# Antibody substitutions against 50S ribosomal protein L7

The target is 50S ribosomal protein L7 from the Terrabacteria group.

Target sequence: MSKHVPERMCVACRRRRPKGELLRLLLTTAGVEIDPTGKKPGRGAYVCKDSPECWEEKKLRRFAKGQAKALSEALRAFFA

Starting Fv, with heavy (HC) and light (LC) chains each numbered sequentially: VH: QVQLQESGAEVMKPGASVKISCKATGYKIEDYIMEWMKQRPGGGLEYIGEIHLFIDFIYYNEKFKGKATFTADTSSNTAYMQLSSLTSEDSAVYYCARGDHDDDYWGQGTTLTVSS VL: DIELTQSPATLSVTPGDSVSLSCRASQSISDLLHWYQQKSHEPPRLLIKYADTLESGIPSRFSGSGSGTDFTLSINSVETEDFGMYFCGQDFKYPTTFGGGTKLEIK

Structure prediction before any mutation:
């Protein structure tokens, strides 16, 4: 009866949401990469698409560590 | 109120394995990063690694690969660290911690003694 | 691994003195440097996060400064409850590392 949509957690706000409401991020040796199609191989993390507070450097620091500033700038540019 | 409660002190023989527990109350462990640290008597802190349940990711410090194994049980809200092939070098206090730098919570520590 | 070198190893002071503790990183870690206090038989307690941000509940006599490689924890007018060990730690990149500590003891 119901269609189950996989849920993931936003790394910034920690809310669990349907996967379609989240933008996939991929950790690579070169840094954090935005994966808008969700199809790149590897383990992904997720961030809210519709909540600018989730793109703030401070909210991303635990996940992205030394790359949090660059990730914040990339997310703001992506959603601009 | 967030609290991390570790299992009690352990006295073990060389060659054995031990499993230290870290029970969380006041939050769900799948929502936050859990870190594990070692502190030998009179020594500084060593980072063993961390588990990110929400992204299915575990990092082990190279010094502890093959020594430490992290698991978790979300139904009991408890994280675990197993130490294998114990030697006297493993005698230390072990801490679990939720390393969210907006708020910081540490377990009380588990003293492990590996005696001949 | 990023090495953190703390100095001095021991500070002997009288309550009321003001002190500074140093932590130096082997490479730039931006502001991802955190300060912890540890008293005997207790877990570490976070004092300062991200070089200069005071953790909630920590007295304002504690402050932090620095960026890049050189960091300082300052205690203005040491109180008797402040004696113990102080560690710096970085989580700029894996693995997380800690300094060797500074012991603050009563003169």
């Amino acid at each position: 009866m119901s269609k189950h949509v996989p849920e993931r957690m936003c790394v910034a706000c920690r809310r669990r949401r349907p996967k379609g409401e989240l933008l996939r991020l991929l950790l690579t040796t070169a840094g954090v990469e935005i994966d808008p199609t969700g199809k790149k191989p590897g383990r992904g993390a997720y961030v809210c698409k519709d909540s600018p507070e989730c793109w703030e450097e401070k909210k991303l620091r635990r996940f992205a560590k030394g790359q949090a500033k660059a990730l914040s700038e990339a997310l703001r540019a992506f959603f601009a | 109120q967030v609290q991390l409660q570790e299992s009690g002190a352990e006295v073990m023989k060389p060659g054995a394995s031990v499993k230290i527990s870290c029970k969380a109350t006041g939050y769900k462990i799948e929502d936050y990063i859990m870190e594990w640290m070692k502190q030998r008597p009179g020594g500084g802190l060593e980072y063993i690694g961390e588990i990110h349940l929400f992204i299915d990711f575990i990092y082990y410090n190279e010094k502890f690969k093959g020594k430490a194994t992290f698991t978790a049980d979300t139904s009991s809200n408890t994280a675990y660290m197993q130490l294998s092939s114990l030697t006297s070098e493993d005698s230390a206090v072990y801490y679990c911690a939720r390393g969210d730098h907006d708020d910081d919570y540490w377990g009380q520590g588990t003293t492990l003694t590996v005696s001949s | 691994d990023i090495e953190l070198t703390q100095s001095p190893a021991t500070l002997s002071v009288t309550p009321g003195d003001s002190v500074s503790l140093s932590c130096r990183a082997s490479q730039s870690i931006s502001d991802l440097l955190h300060w912890y206090q540890q008293k005997s038989h207790e877990p570490p307690r976070l004092l300062i996060k991200y070089a200069d941000t005071l953790e909630s509940g920590i007295p304002s006599r504690f402050s932090g400064s620095g960026s890049g490689t050189d960091f300082t924890l300052s205690i203005n007018s040491v109180e008797t409850e402040d004696f113990g060990m102080y560690f710096c730690g970085q989580d700029f990149k894996y693995p997380t590392t800690f300094g060797g500590g500074t012991k603050l003891e009563i003169k």

All structures and binding outcomes here were computed rather than measured.

## Design 1

Engineered into the starting antibody, tyrosine in place of HC Phe54 and glutamate in place of LC Asp91 tightened predicted binding. Tyr54, in CDR-H2, still lay against target Met9 but lost Val11, while Glu91, in CDR-L3, kept the salt bridge to target Arg62. These contacts explained neither the gain nor which substitution supplied it. This became the reference, the design to beat.

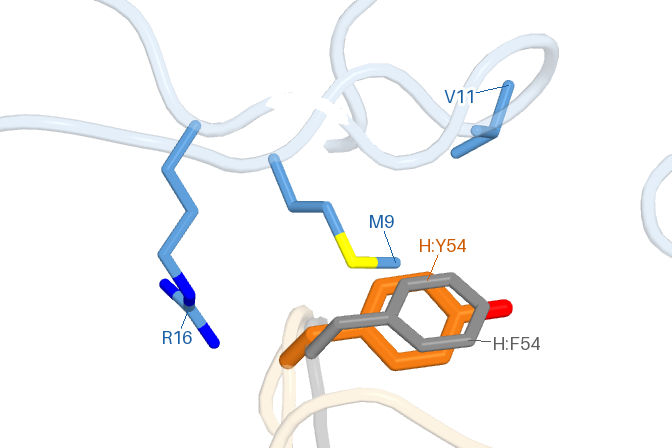
Tyrosine (orange) in place of HC Phe54 (gray), with target Met9, Val11 and Arg16 (blue). In every panel, a dashed line is a polar contact in that particular model; the description keeps to bonds found in a majority of the models.

## Design 2

Glutamine in place of HC Glu30, with leucine in place of HC Asp100, brought a predicted loss. Position 30 remained peripheral, but Leu100 in CDR-H3 could not replace the salt bridge to target Arg14. Removing two acids facing a basic target probably hurt, despite a new bridge from HC Asp103 to target Arg62. Both were dropped.

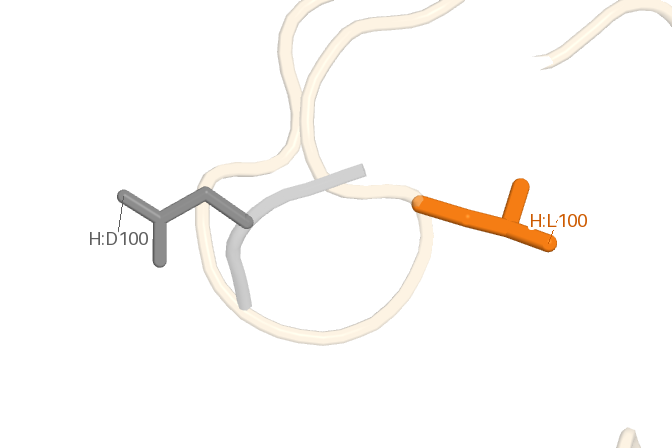
Leucine in place of HC Asp100, with the old binder overlaid on the new pose and no target residue near enough to draw.

## Design 3

With aspartate in place of HC Glu30, the antibody was an essentially unchanged partner in the model. Both acids only grazed target Arg16, so length apparently mattered little here. The reference stood.

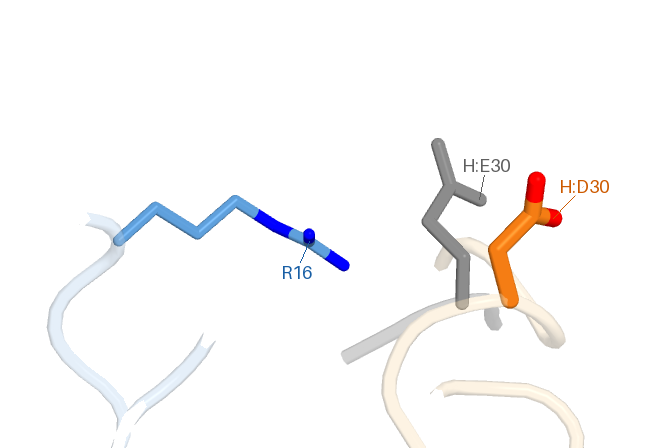
Aspartate in place of HC Glu30, with target Arg16.

## Design 4

The predicted consequence of glutamine in place of LC Asp31 was weakened binding. This CDR-L1 aspartate had formed a salt bridge with target Arg61, whereas neutral glutamine found no lasting partner. The charge seemed to matter, and Asp31 stayed.

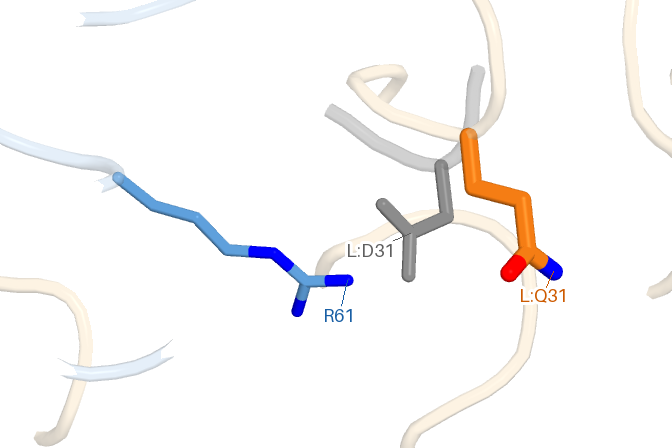
Glutamine in place of LC Asp31, with target Arg61.

## Design 5

Serine in place of HC Asp56, plus aspartate in place of LC Tyr50, reduced predicted affinity. Ser56 gave up a salt bridge and a backbone hydrogen bond to target Arg43. Asp50, in CDR-L2, kept the tyrosine's contact with target Arg61 and added a salt bridge, so the pair may simply have been a poor trade. Neither was kept.

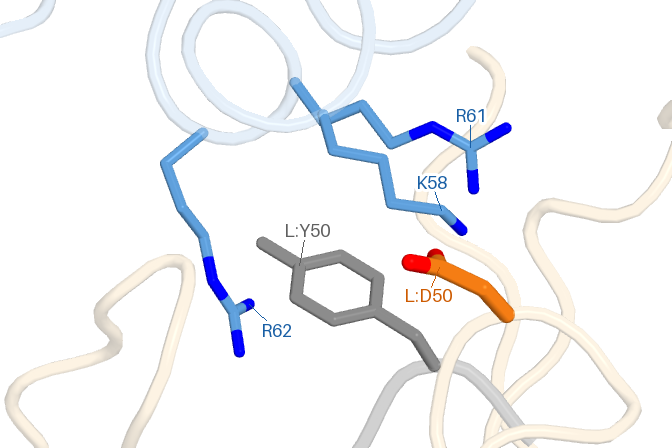
Aspartate in place of LC Tyr50, with target Lys58, Arg61 and Arg62.

## Design 6

Introduced into the reference, tyrosine in place of LC Leu32 tightened modelled binding. Leucine had reached only target Lys65. Tyrosine lay against Arg61, Lys65 and Gly66 and hydrogen-bonded to the Lys65 backbone. That likely explained the gain, since a flat ring suits the long stems of basic side chains and a hydroxyl adds a polar anchor. This became the reference.

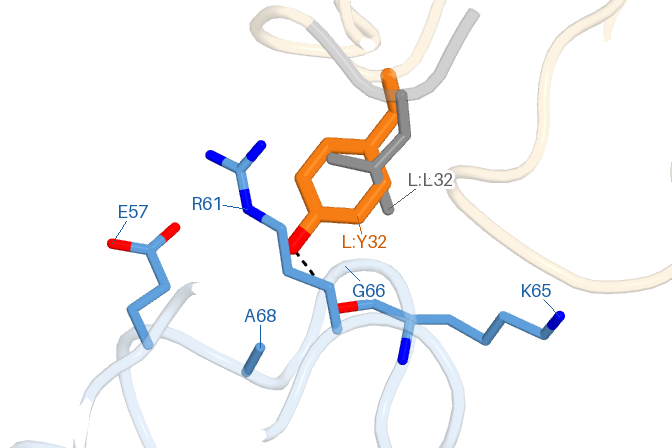
Tyrosine in place of LC Leu32, with target Arg61, Lys65 and Gly66.

## Design 7

For asparagine in place of HC Ile55, the prediction was a gain. Isoleucine had rested against target Ala45. Asparagine instead made a backbone hydrogen bond with target Arg43 and bonded to the Gly44 backbone, while HC Phe57 gained contact with target Thr28. Glycine leaves its main chain accessible, which plausibly favored a small amide. This became the reference.

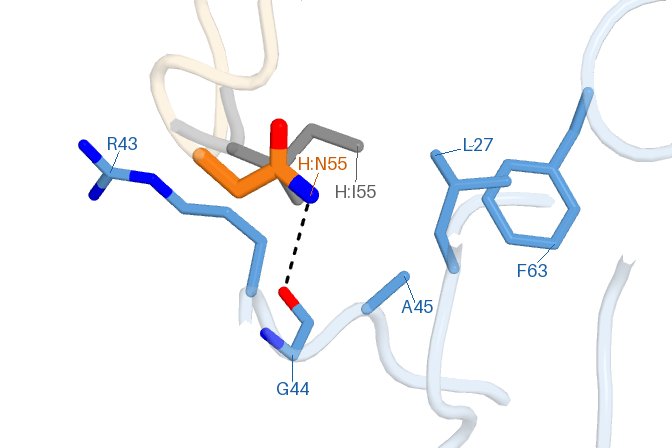
Asparagine in place of HC Ile55, with target Arg43, Gly44 and Ala45.

## Design 8

Given isoleucine in place of HC Tyr54 and aspartate in place of HC Asn55, the antibody was predicted to be a looser partner. Tyr54, which in the reference covered both target Met9 and Val11, gave way to a residue with just a backbone bond to Arg43. Asp55 touched target Gly44 and Ala45 without asparagine's hydrogen bonds. HC Glu30, Glu35 and Asp100 also lost their links to target arginines, suggesting a wider disturbance. Both substitutions were dropped.

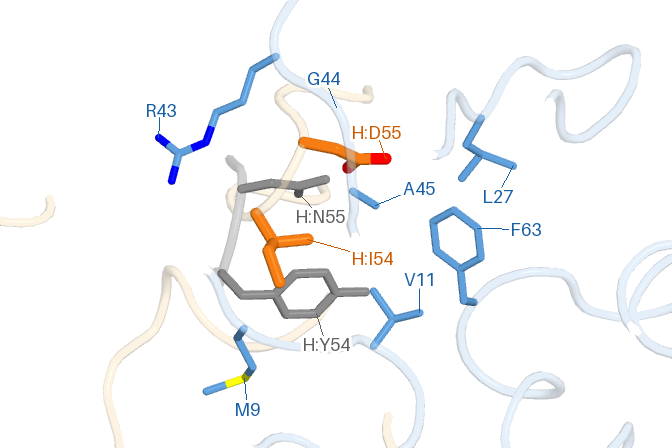
Isoleucine and aspartate in place of HC Tyr54 and Asn55, with target Met9, Val11, Arg43 and Gly44.

## Design 9

The computed consequence of glycine in place of HC Asn55 was weaker binding. The hydrogen bonds to target Arg43 and Gly44 vanished, as did the contacts of HC Glu30 with target Arg16 and LC Tyr94 with target Thr29. Losing the amide and making the loop more flexible could both have contributed. Asn55 stayed.

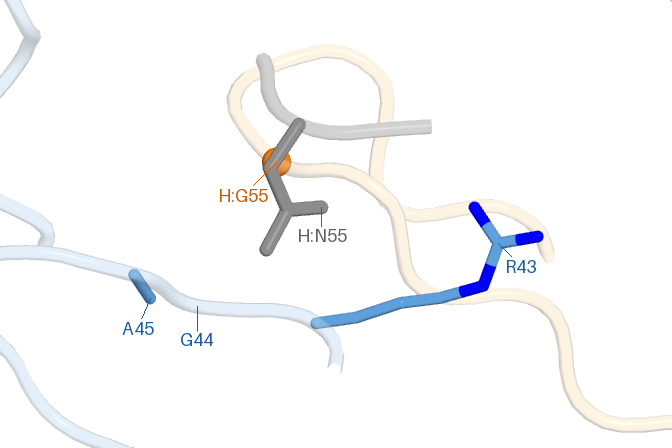
Glycine in place of HC Asn55, with target Arg43, Gly44 and Ala45.

## Design 10

Glutamine in place of HC Asp56 was about neutral for predicted affinity. In this reference, unlike in the one used for design 5, Asp56 only brushed target Arg43, and glutamine did likewise. With no salt bridge to lose, the charge appeared dispensable. The reference stood.

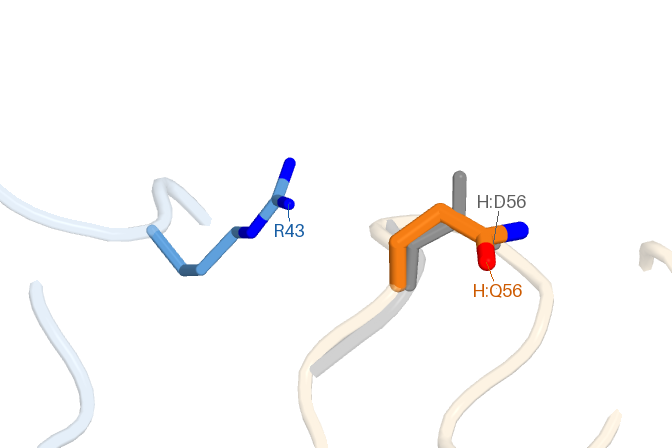
Glutamine in place of HC Asp56, with target Arg43.

## Design 11

Built into the reference, leucine in place of HC His101 roughly preserved predicted binding. This CDR-H3 histidine had hovered near target Ala12, Arg14, Lys58, Lys59 and Arg62 without engaging them firmly, so there was probably little to lose. Leucine merely skimmed Arg62 and was not adopted.

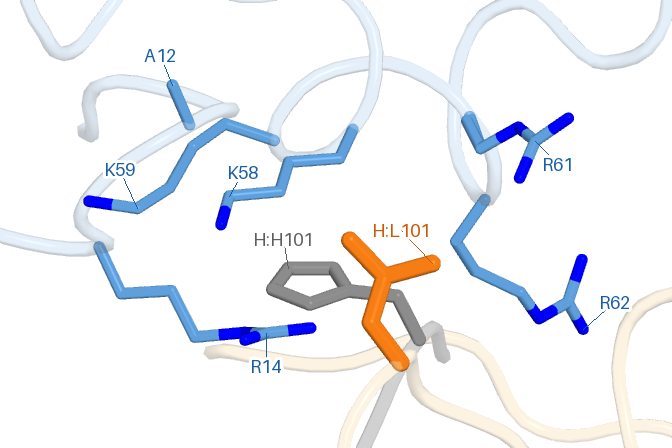
Leucine in place of HC His101, with target Arg14, Lys58, Lys59 and Arg62.

## Design 12

Glycine in place of HC Asp56, with alanine in place of LC Tyr50, made no clear difference to predicted binding. Position 56 stayed marginal, and Ala50 largely let go of target Arg61. HC Gly99 lost its bond to target Arg62, and LC Tyr94 left target Thr29. New contacts may have compensated, as HC His101 met target Lys59 and LC Tyr32 hydrogen-bonded to target Glu57. The reference stood.

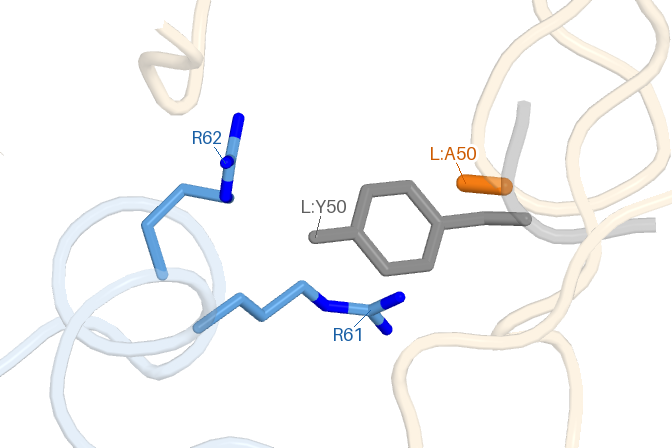
Alanine in place of LC Tyr50, with target Arg61 and Arg62.

## Design 13

With glutamate in place of HC Asp31 and asparagine in place of HC Gly99, the target was expected to find a largely unchanged partner. Glu31, in CDR-H1, kept the contact with target Met9 and the backbone bond to Arg14, although both it and HC Glu30 lost their links to Arg16. Asn99 retained the backbone bond to target Arg62. The Arg16 contacts thus seemed expendable, but neither substitution was kept.

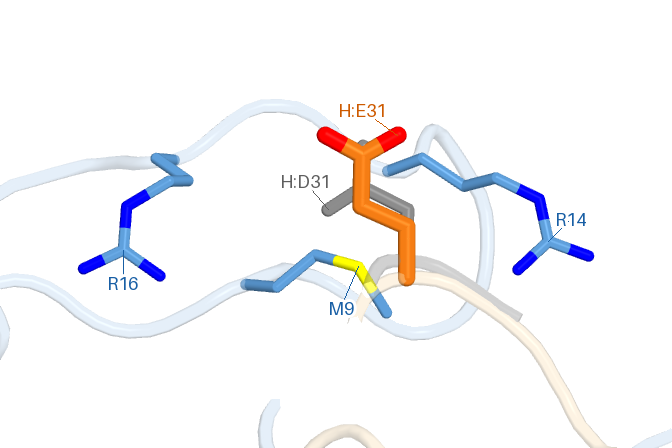
Glutamate in place of HC Asp31, with target Met9, Arg14 and Arg16.

## Design 14

The predicted consequence of phenylalanine in place of HC Tyr59 and histidine in place of LC Phe92 was preserved binding. Phe59 still met target Thr29, apparently needing no hydroxyl. His92 still lay against target Gly66 and kept the hydrogen bond between their main chains, which needs no particular side chain. The reference stood.

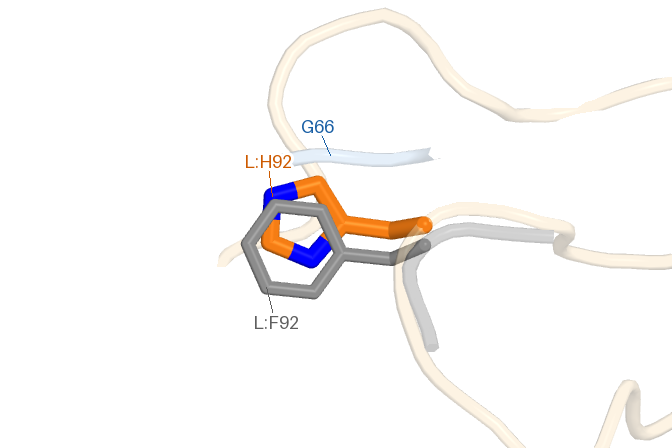
Histidine in place of LC Phe92, with target Gly66.

## Design 15

Proline in place of HC Glu50, together with valine in place of HC Phe57, sharply reduced predicted affinity. Proline erased a salt bridge to target Lys65 and may have distorted the start of CDR-H2. Phe57 had spanned target Leu27, Thr28 and Arg43, whereas valine reached only Arg43. LC Glu91 picked up a bridge to Lys65, but LC Tyr94 lost that residue. The effects could not be separated, and both substitutions were dropped.

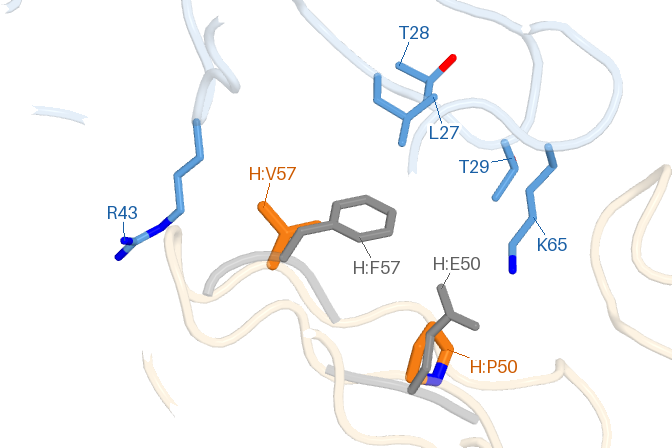
Proline and valine in place of HC Glu50 and Phe57, with target Leu27, Thr28, Arg43 and Lys65.

## Design 16

Added to the reference, glutamine in place of HC His52 and aspartate in place of HC Asn55 loosened predicted binding. Gln52 lost a faint contact with target Leu27, and Asp55 again lacked the hydrogen bonds to target Arg43 and Gly44. HC Glu50, Phe57 and Tyr59 lost target Lys65, Thr28 and Thr29, respectively. Aspartate has no side-chain hydrogen-bond donor, a plausible handicap, though it was never tried alone. Neither was kept.

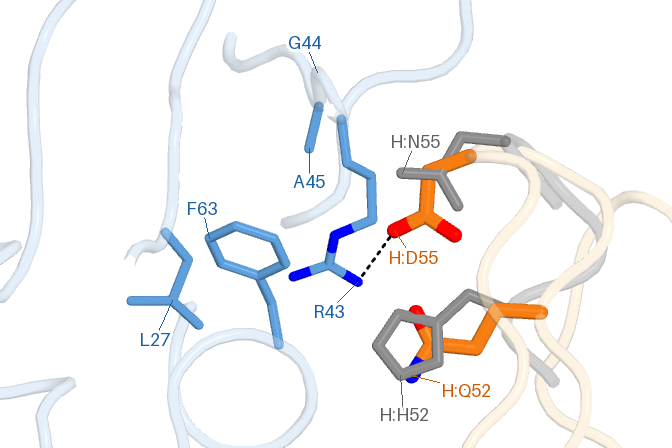
Glutamine and aspartate in place of HC His52 and Asn55, with target Leu27, Arg43 and Gly44.

## Design 17

For valine in place of HC Glu35 and arginine in place of HC Gly99, the model showed little difference in binding. Val35 lost the salt bridge to target Arg62, and HC Asp100 lost its bridge to target Arg14. Arg99 kept the backbone bond to Arg62 and lay against it, despite their like charges. The contacts did not readily explain this tolerance. The reference stood.

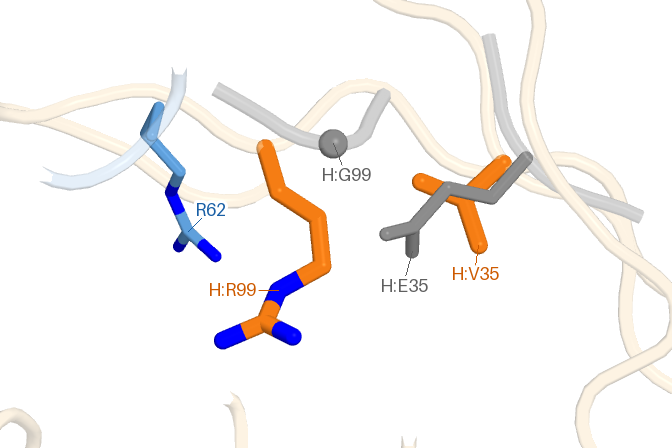
Valine and arginine in place of HC Glu35 and Gly99, with target Arg62.

## Design 18

With asparagine in place of HC Phe57, the antibody became a looser partner in the prediction. Asparagine left target Leu27 and Thr28 and only skirted Arg43 and Gly44. HC Asn55 lost its bond to Gly44, and HC Tyr59 and LC Tyr94 both left target Thr29. HC Asp56 regained its Arg43 salt bridge, but the ring had apparently done more by seating the loop. Phe57 stayed.

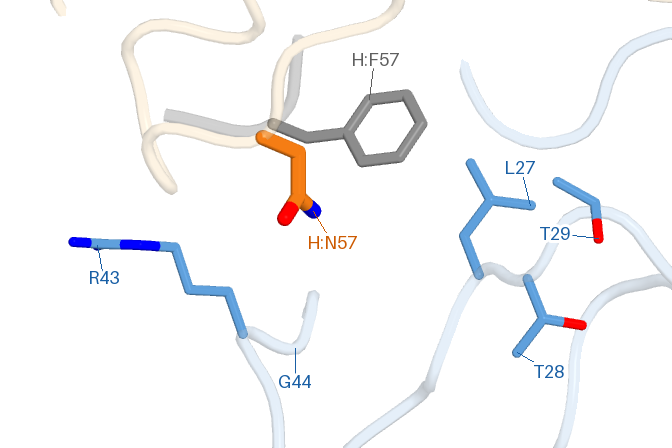
Asparagine in place of HC Phe57, with target Leu27, Thr28, Thr29 and Arg43.

## What the target wants

The best overall was design 7, carrying HC Tyr54 and Asn55 with LC Tyr32 and Glu91. Its interface was confidently modelled, and its predicted binding was far better than the starting antibody's.

Final sequence: VH: QVQLQESGAEVMKPGASVKISCKATGYKIEDYIMEWMKQRPGGGLEYIGEIHLYNDFIYYNEKFKGKATFTADTSSNTAYMQLSSLTSEDSAVYYCARGDHDDDYWGQGTTLTVSS VL: DIELTQSPATLSVTPGDSVSLSCRASQSISDYLHWYQQKSHEPPRLLIKYADTLESGIPSRFSGSGSGTDFTLSINSVETEDFGMYFCGQEFKYPTTFGGGTKLEIK

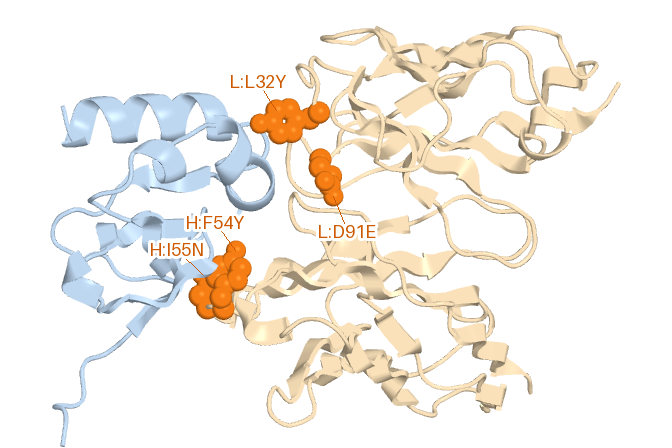
The final complex, with the target pale blue, the binder pale orange and side chains that differ from the start as orange spheres.

The predictions favored acids and aromatic rings against this basic surface. The clearest preferences, each from a single substitution, were aspartate at LC 31 for target Arg61, tyrosine at LC 32 across target Arg61, Lys65 and Gly66, asparagine at HC 55 for target Arg43 and Gly44, and phenylalanine at HC 57 over target Leu27, Thr28 and Arg43. Paired substitutions gave less direct support for tyrosine at HC 54 and for acids at HC 50, HC 100 and LC 91.

The predictions left room for variation at HC 56, 59, 99 and 101 and at LC 92. They argued against neutralizing LC Asp31, giving up the amide at HC 55 or shrinking HC Phe57, especially alongside proline at HC 50. Nor did they suggest chasing salt bridges for their own sake, since several designs gained one and still fared worse.